Researcher: Which surface of this bacterial endonuclease III domain-containing protein does the nanobody cover?

Target: MQIRLVEIYQRLLSHYGPQGWWPGDGAFEIAVGAILTQNTSWKNAEAAILRLKEAGVLSPLRMRQLPMAELAELIRPSGYYRVKAERMHRFLSFLEERYRLDLEAMLSRPLKQIREELLAVKGIGPETADSILLYAGGHPIFVVDAYTKRIFARHGLVREGCSYSELQDLAMGSLPREAGLFNEYHALLVRLGKERCRRTPRCSGCVLQYLLDRPAGG

Starting nanobody: QVQLVETGGGLVQPGGSLRLSCTASGFTVSDSWMYWVRQAPGKGLEWLSEIISRSDFTSYADSVKGRFTISRDNAKNTLYLQMNSLQPDDTAVYFCAKIQMKHGSFGGRYDYWGQGTQVTVSS

Co-folded model of the target and the binder:
């Protein structure tokens, strides 16, 4: 298993090169981006972030003070904007109650503690929580998304229908625990998933095509 | 203060070899995620190879795989790039770099670069 996951990383990196994820100015913008990108494209989340910047409210204090209706309007480009405004308000309320709106203080806590607290916030699931922890906090946690599940299932590394935690445990148990590795691996898997390993796969010319002739042993 | 100094560049004939050195100060090479890039005349930056922190895990771009080898010497706090079978299109300024993953308000990835060393492959 370790050798196979490592080989996949090396092949993706050799072919696509470094991806430079996650774009954003500091931890709060990255955390906001992770919430806004739920069920939408990054382009749409980025447009919403730009509107928040232009309005001067992209900070914990300013955004916490913003009426929910105004927040919803500013983030409209991200889609599901009323639900996302509620989720953002819950995140900020949690941050205020537990950390006095100090995101750096939160991200400096032990990984397991922060993760449990973030997952308790209604509307923040494992993928969003782990994205904040990895990309904003620099914690060595593997982010799983639909591309990760699809690619790993198609190459026999996991069963179809594998849970988020099962796939995360496999990756983190098989790879060196390095935030930089997990950062780049996640970005490379998204790149492959968008270009080749779509719902209808385009395996011709895929950098991982060689694995289709090598049944996974782990 | 993080500093990286590349040495070992120079003029070499096609088919020749060079070993580049990247001497580090302000951090420990064995604990660091580091890589080599190059910039050929009039071209953009090309990533060549990386070595991941304590695991000594290495990866290479397709353009140099099998010809270049990344390594490090912990006693000298130095990163190396062994370059074999050099060809004229390997002519470039070569840089080493260190990746720093920061936490908190300034979270994200930061890259620190050396000044570069010129490699010229010409008959």
């Amino acid at each position: 298993m370790q050798i196979r996951l490592v080989e996949i990383y090396q092949r993706l990196l050799s072919h696509y090169g470094p991806q430079g994820w996650w774009p954003g100015d500091g931890a709060f913008e990255i955390a906001v981006g992770a919430i806004l990108t739920q069920n939408t494209s990054w382009k749409n989340a980025e447009a919403a972030i730009l509107r928040l910047k232009e309005a001067g409210v992209l900070s914990p204090l300013r955004m916490r003070q913003l009426p929910m209706a105004e927040l919803a309007e500013l983030i409209r480009p991200s889609g599901y904007y009323r639900v996302k405004a509620e989720r953002m308000h819950r995140f900020l309320s949690f941050l205020e109650e537990r950390y006095r709106l100090d995101l750096e203080a939160m991200l400096s806590r032990p990984l397991k503690q922060i993760r449990e607290e973030l997952l308790a916030v209604k509307g923040i699931g494992p993928e969003t929580a782990d994205s904040i922890l990895l990309y904003a906090g620099g914690h060595p946690i593997f982010v799983v998304d639909a591309y990760t599940k699809r690619i790993f299932a198609r190459h026999g590394l996991v069963r179809e229908g594998c849970s988020y935690s099962e796939l995360q445990d496999l990756a983190m148990g098989s790879l060196p625990r390095e935030a930089g590795l997990f950062n780049e691996y996640h970005a490379l898997l998204v790149r492959l998933g968008k270009e080749r390993c779509r719902r209808t796969p385009r395996c011709s010319g895929c950098v991982l095509q060689y694995l289709l002739d090598r049944p996974a042993g782990g | 203060q993080v500093q990286l100094v590349e040495t070992g560049g120079g003029l070499v004939q096609p088919g020749g070899s060079l070993r580049l050195s990247c001497t580090a100060s302000g951090f420990t090479v064995s604990d660091s995620w580091m890589y080599w890039v190059r910039q050929a005349p009039g071209k953009g930056l090309e990533w060549l190879s990386e070595i991941i922190s304590r695991s000594d895990f290495t990866s290479y771009a397709d353009s140099v795989k099998g010809r270049f080898t990344i390594s490090r010497d912990n006693a000298k706090n130095t990163l190396y790039l062994q370059m074999n079978s050099l060809q004229p299109d390997d002519t470039a300024v070569y840089f080493c770099a260190k990746i720093q993953m920061k936490h908190g308000s300034f979270g994200g990835r930061y890259d620190y670069w050396g000044q570069g060393t010129q490699v010229t492959v010409s008959s």

Modeller: A patch of helices and adjoining loops. Numbering each chain sequentially, rather than by an antibody scheme, the binder's CDR2 loop lies against the target helix bearing Val6, Tyr9, Gln10 and Leu13, and the loop bearing Pro176 and Glu178. CDR3 reaches target Glu104, Gly137 and Glu184. All structures and binding outcomes here are computed, with no experiments behind them.

Researcher: Is the R54A, F57D, H103Q variant a stronger or weaker binder than the start?

Modeller: Far weaker, as predicted, with no reliable placement on the target. Binder Phe57 rests against target Val6, Tyr9 and Gln10, and binder His103 hydrogen-bonds to the target's Gly137 backbone. A charged aspartate may suit that partly greasy helix poorly, but the three mutations cannot be separated.

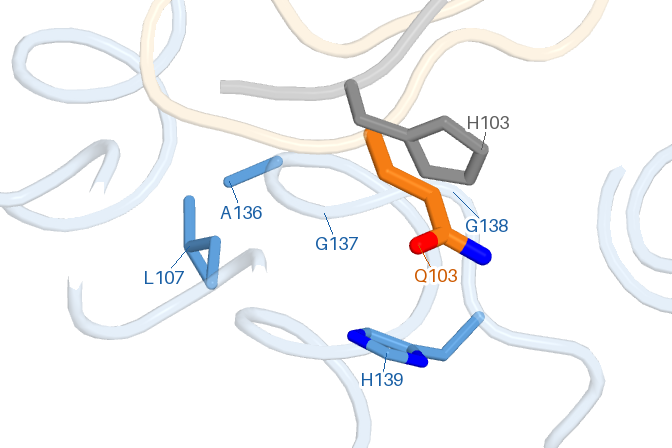
H103Q near target Gly137 and Gly138, with the old side chain gray, the new one orange and target residues blue. These views use one predicted model apiece and draw its polar contacts as dashes; only those that persist from model to model count as bonds in the text.

Researcher: Should I worry that H103R alone might wreck binding?

Modeller: No, predicted binding is about the same. Arginine trades the bond to target Gly137 for one to His139, plausibly an even exchange. The start remains the current lead.

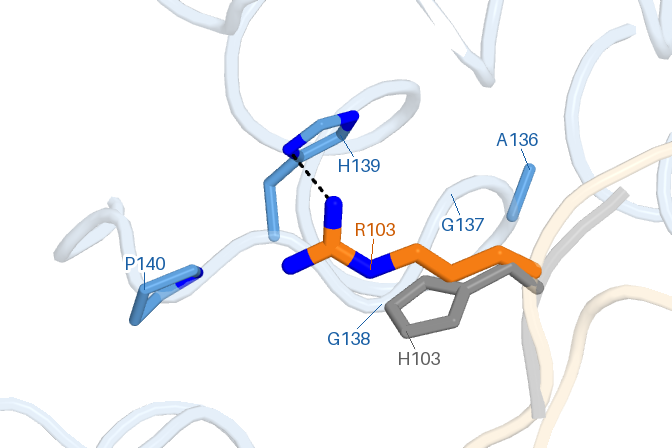
H103R beside target Gly137, Gly138 and His139.

Researcher: What is the effect of R54H, F57S and S59R?

Modeller: Negative, with a large predicted loss and no dependable pose. Serine cannot match binder Phe57's packing, and arginine may crowd the target helix that binder Ser59 only grazes. Both are inferences from the starting contacts.

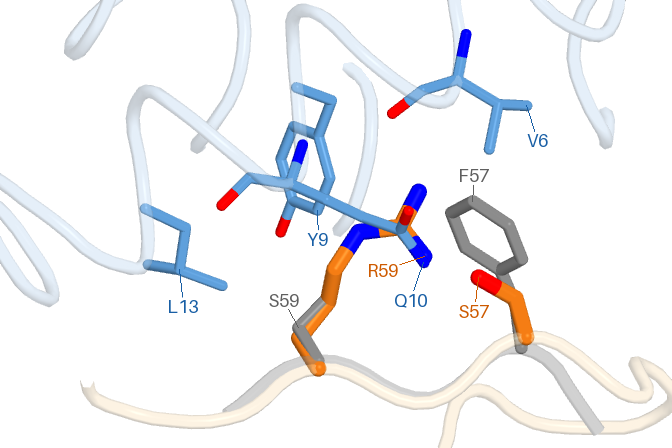
F57S and S59R overlaid on the earlier pose, with target Val6, Tyr9, Gln10 and Leu13.

Researcher: Is S53N with R54Y an improvement or a regression?

Modeller: A predicted regression. Both original residues merely brush target Glu178, and the variant's placement is uncertain, so the contacts leave the loss unexplained.

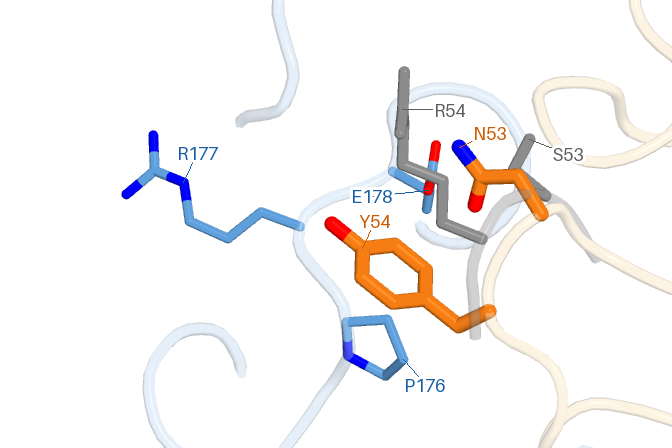
R54Y and S53N overlaid on the earlier pose, with target Pro176, Arg177 and Glu178.

Researcher: How would you tag I52L, R54K and F57L: better, worse or tie?

Modeller: Better in the prediction, so this becomes the current lead. Binder Leu52 keeps target Glu178 and adds Leu181, a natural hydrophobic partner. The backbones of binder Ser53 and Lys54 now hydrogen-bond to Glu178, while binder Leu57 retains packing only against target Val6. A better grip around Glu178 may outweigh the reduced helix contact, though no single mutation can take the credit.

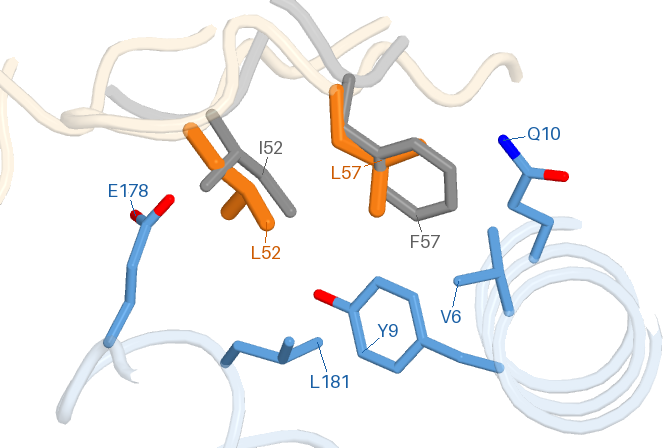
F57L and I52L with target Val6, Glu178 and Leu181.

Researcher: Would L52V with S53N compromise that hold?

Modeller: Yes, the modelled hold weakens. Binder Asn53 still hydrogen-bonds to target Glu178, but the backbone bond at that position disappears. Valine loses target Leu181 and scarcely meets Glu178, suggesting it is too short.

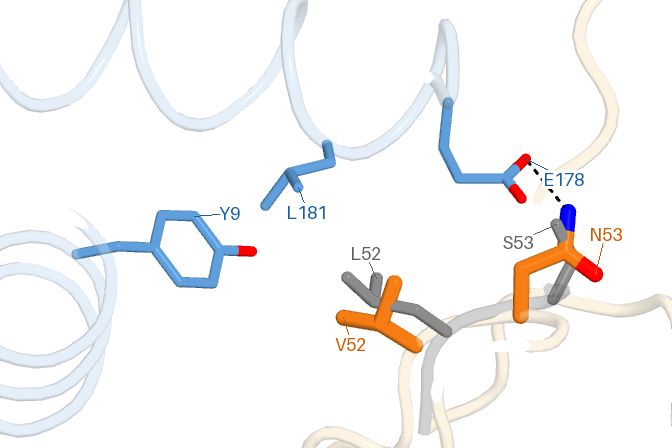
S53N and L52V near target Tyr9, Glu178 and Leu181.

Researcher: Stronger or weaker than the current lead: L52K, L57I and K102G?

Modeller: Much weaker by prediction, without a trustworthy pose. Lysine puts a charge where binder Leu52 meets target Leu181, which may be costly, although the other mutations could contribute.

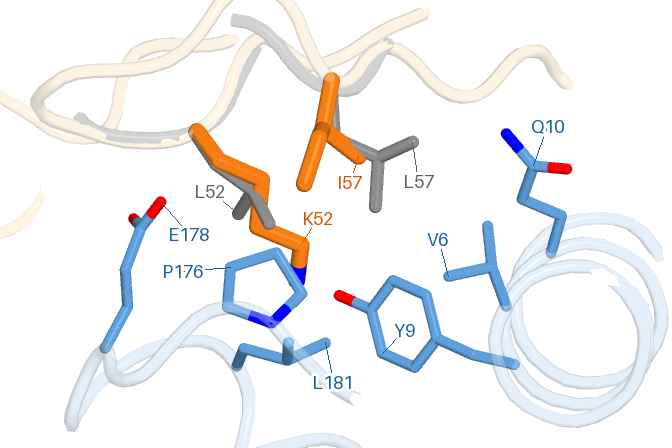
L52K and L57I overlaid on the earlier pose, with target Val6, Glu178 and Leu181.

Researcher: Should L52Y, K54I and L57F worry me?

Modeller: Yes, binding is predicted to worsen sharply, and no convincing arrangement emerges. Tyrosine may be too bulky for binder Leu52's space, and branched isoleucine might disturb the backbone that binds target Glu178.

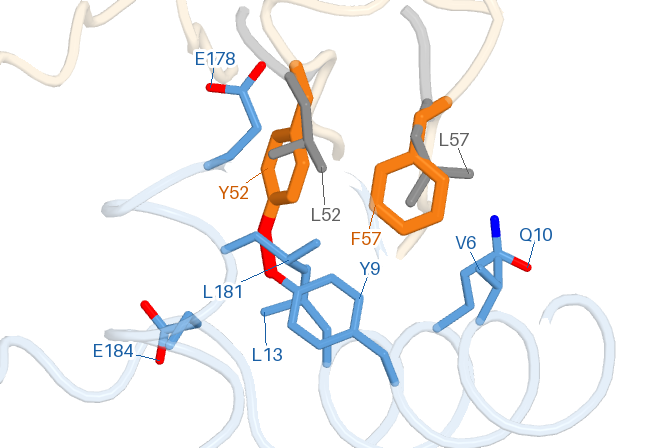
L52Y and L57F with target Val6, Tyr9, Glu178 and Leu181.

Researcher: Briefly, what effect does K102R with F106Y have?

Modeller: A positive one on predicted binding, and both join the current lead. The contacts do not show why: binder Arg102 only skims target Ala136, binder Tyr106 grazes target Gly26, and binder Met101 loses its packing against target Gly138.

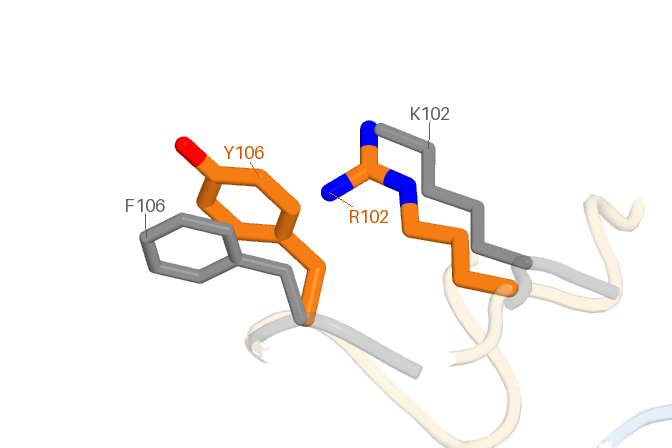
K102R and F106Y, with no target residue close enough to draw.

Researcher: Is G104A a step forward or back?

Modeller: Forward, as computed, and it is kept. The alanine makes no lasting target contact, but binder Arg102 gains a salt bridge to target Glu104 and a hydrogen bond to its backbone. Binder Met101 gains target Ala179, while binder His103 and Ser105 release target Gly137 and Glu104, respectively. Alanine is less flexible than glycine and may favor a loop shape that presents the arginine.

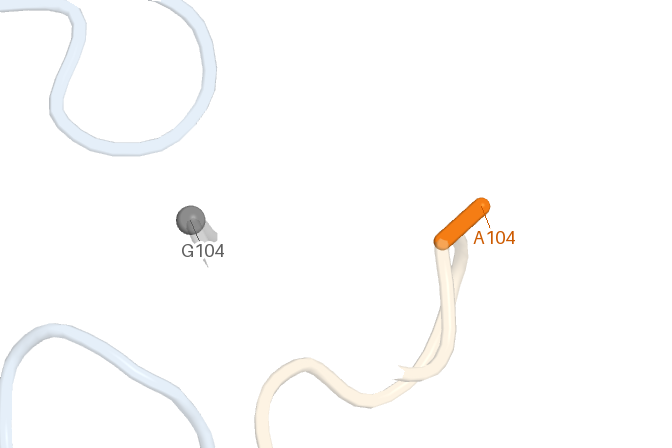
G104A, with the old binder overlaid on the new pose and no target residue within drawing range.

Researcher: Better, worse or tie for H103R in this background?

Modeller: Worse, the prediction says. Binder His103 has no stable contact here, and arginine only brushes target Ser108 and Gly137. Binder Ser105 gains a bond to target Glu104, but binder Arg102 loses its bonds to that glutamate and its packing against target Leu107. A previously neutral mutation may hurt now because there is a neighboring anchor to disrupt.

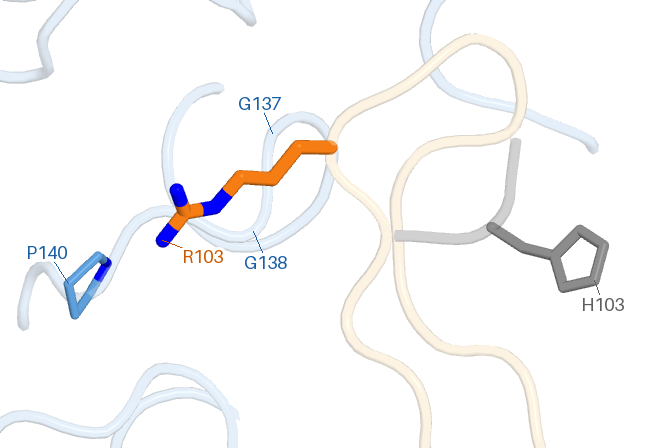
H103R near target Gly137, Gly138 and Pro140, with the old binder overlaid on the new pose.

Researcher: Would G107S loosen the binder's grip?

Modeller: Yes, it is expected to. Serine packs against target Gly26 and Ala27, which glycine hardly reaches, so the contacts alone do not explain it. The loop may need glycine's backbone freedom here.

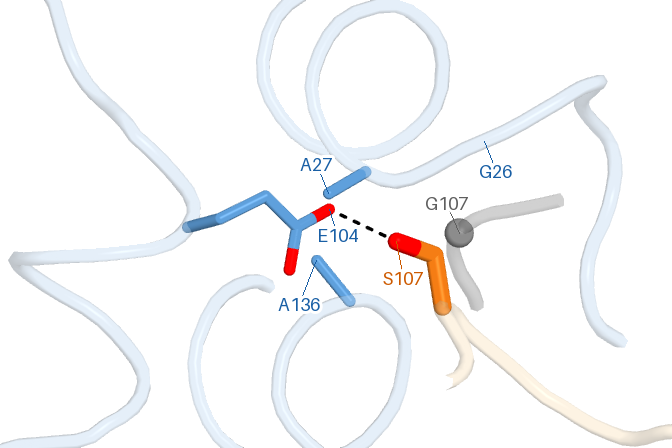
G107S beside target Gly26, Ala27 and Glu104.

Researcher: Do S55I, L57I and S59I make a stronger or weaker binder?

Modeller: A far weaker one, as modelled. Binder Ile59 gains packing along the target helix, but binder Ile57 slips from target Val6. Binder Ile55 keeps target Pro176 while losing serine's hydrogen bonds to Glu178. Binder Lys54 also loses its backbone bond there, and binder Leu52 loses target Leu181. Extra hydrophobic surface apparently cannot replace that network.

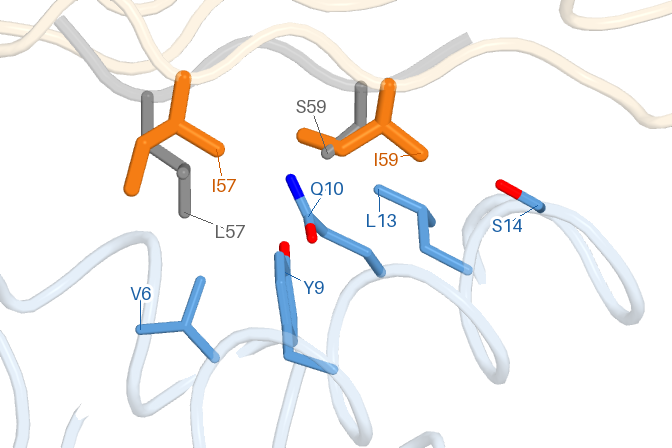
S59I and L57I along target Val6, Gln10, Leu13 and Ser14.

Researcher: Is there reason to fear K54R, L57F and G107D?

Modeller: Yes, predicted binding falls steeply, leaving no credible pose. Two mutations restore starting residues, and the third replaces binder Gly107 with an acid near target Glu104. Charge repulsion or lost flexibility could contribute.

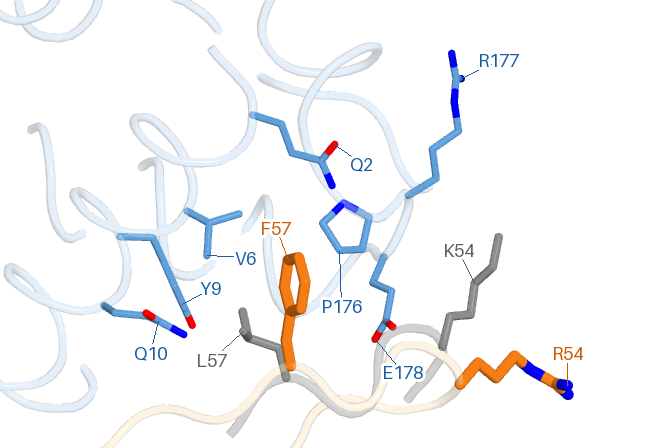
L57F and K54R with target Val6, Tyr9, Pro176 and Glu178.

Researcher: What does Y106F do?

Modeller: Helps, by prediction, so the current lead regains phenylalanine. Either ring makes only glancing contact near target Gly26, leaving the gain unexplained. It hints that K102R drove the earlier paired gain, though the background has since changed.

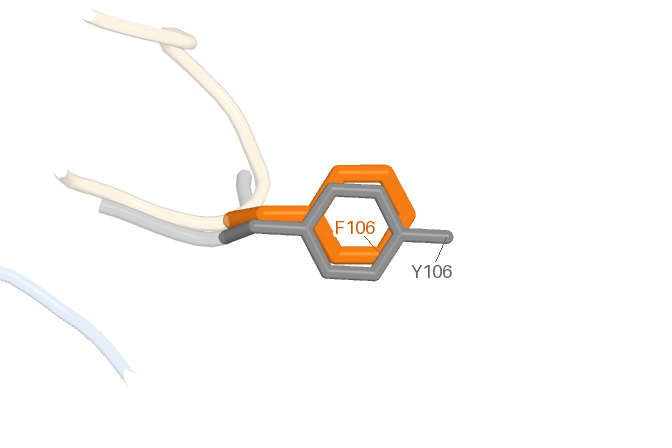
Y106F, with no target residue near enough to show.

Researcher: Improvement or regression for E50A, L57K and F106Y?

Modeller: A large predicted regression. Alanine removes binder Glu50's hydrogen bond to target Tyr9 and most of its contact with Leu13. Binder Leu52 and Ser55 also lose contacts with target Glu178. These losses seem to dominate, although binder Lys57 still meets target Val6 and binder Tyr106 gains a backbone bond to target Gly26.

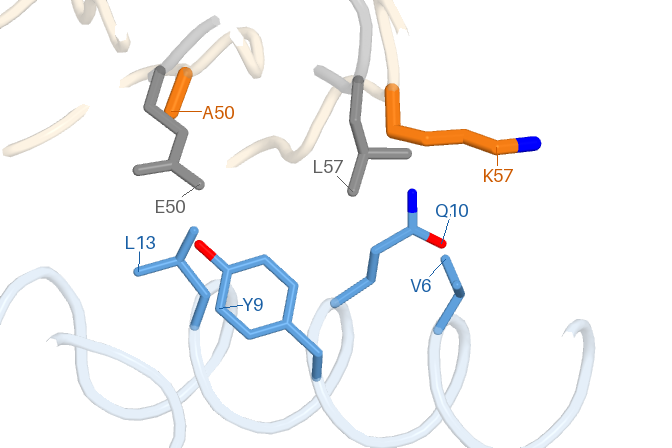
L57K and E50A against target Val6, Tyr9 and Leu13.

Researcher: Would L52Y, S53R and L57N compromise the hold?

Modeller: Yes, severely in the prediction, and the binder sits differently. Its residue 57 leaves target Val6 for Glu178, Ala179 and Gly180. Its Tyr52 shifts to target Ala179, Gly180 and Asn183, and its Arg53 bonds to the target's Tyr135 backbone instead of Glu178. The new contacts apparently fail to replace the old fit.

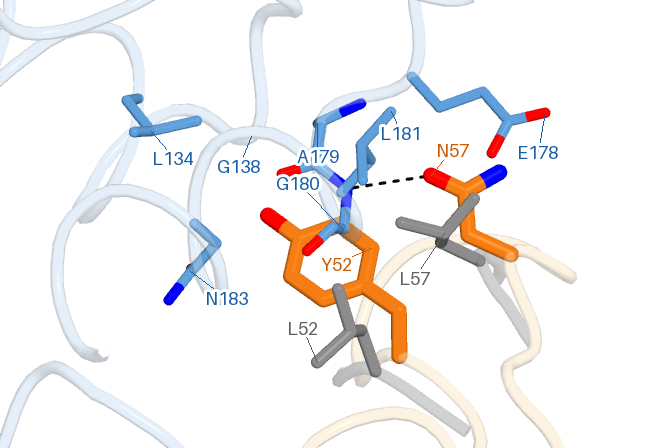
L52Y and L57N near target Glu178, Gly180 and Asn183, with the old binder overlaid on the new pose.

Researcher: Which design comes out best overall?

Modeller: The one carrying I52L, R54K, F57L, K102R and G104A. It has a confidently modelled interface and is predicted to bind far better than the start.

Final nanobody: QVQLVETGGGLVQPGGSLRLSCTASGFTVSDSWMYWVRQAPGKGLEWLSEILSKSDLTSYADSVKGRFTISRDNAKNTLYLQMNSLQPDDTAVYFCAKIQMRHASFGGRYDYWGQGTQVTVSS

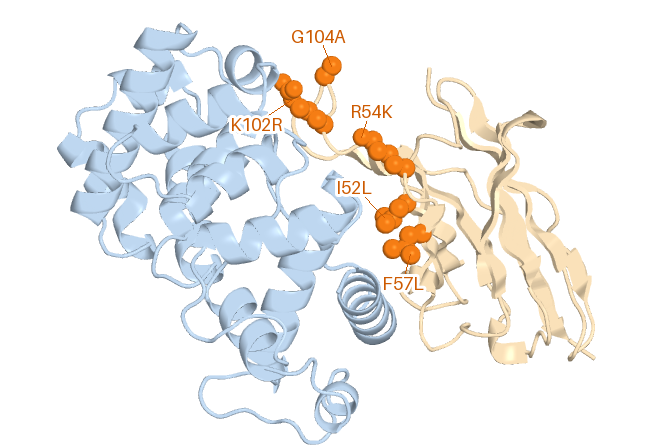
The final complex, with the target pale blue, the binder pale orange and side chains that differ from the start as orange spheres.

Researcher: What does this target want from a binder?

Modeller: The predictions favor a CDR2 that surrounds target Glu178 with hydrogen bonds, from small polar Ser53 and Ser55 and the Lys54 backbone. They favor medium hydrophobic leucines at binder 52 and 57, against target Leu181 and Val6, though these preferences all come from combined mutations. Along the target helix, binder Glu50 bonds to Tyr9 and binder Trp47 covers Leu13.

In CDR3, they favor Arg102 pairing with target Glu104, supported by binder Ala104, His103, Phe106 and flexible Gly107. They disfavor arginine at binder 103 once that pair forms, and serine at 107. Combinations that put short, charged or aromatic residues at binder 52, make 57 polar, or strip the hydrogen-bonding groups from 50 or 55 are also predicted to bind less well.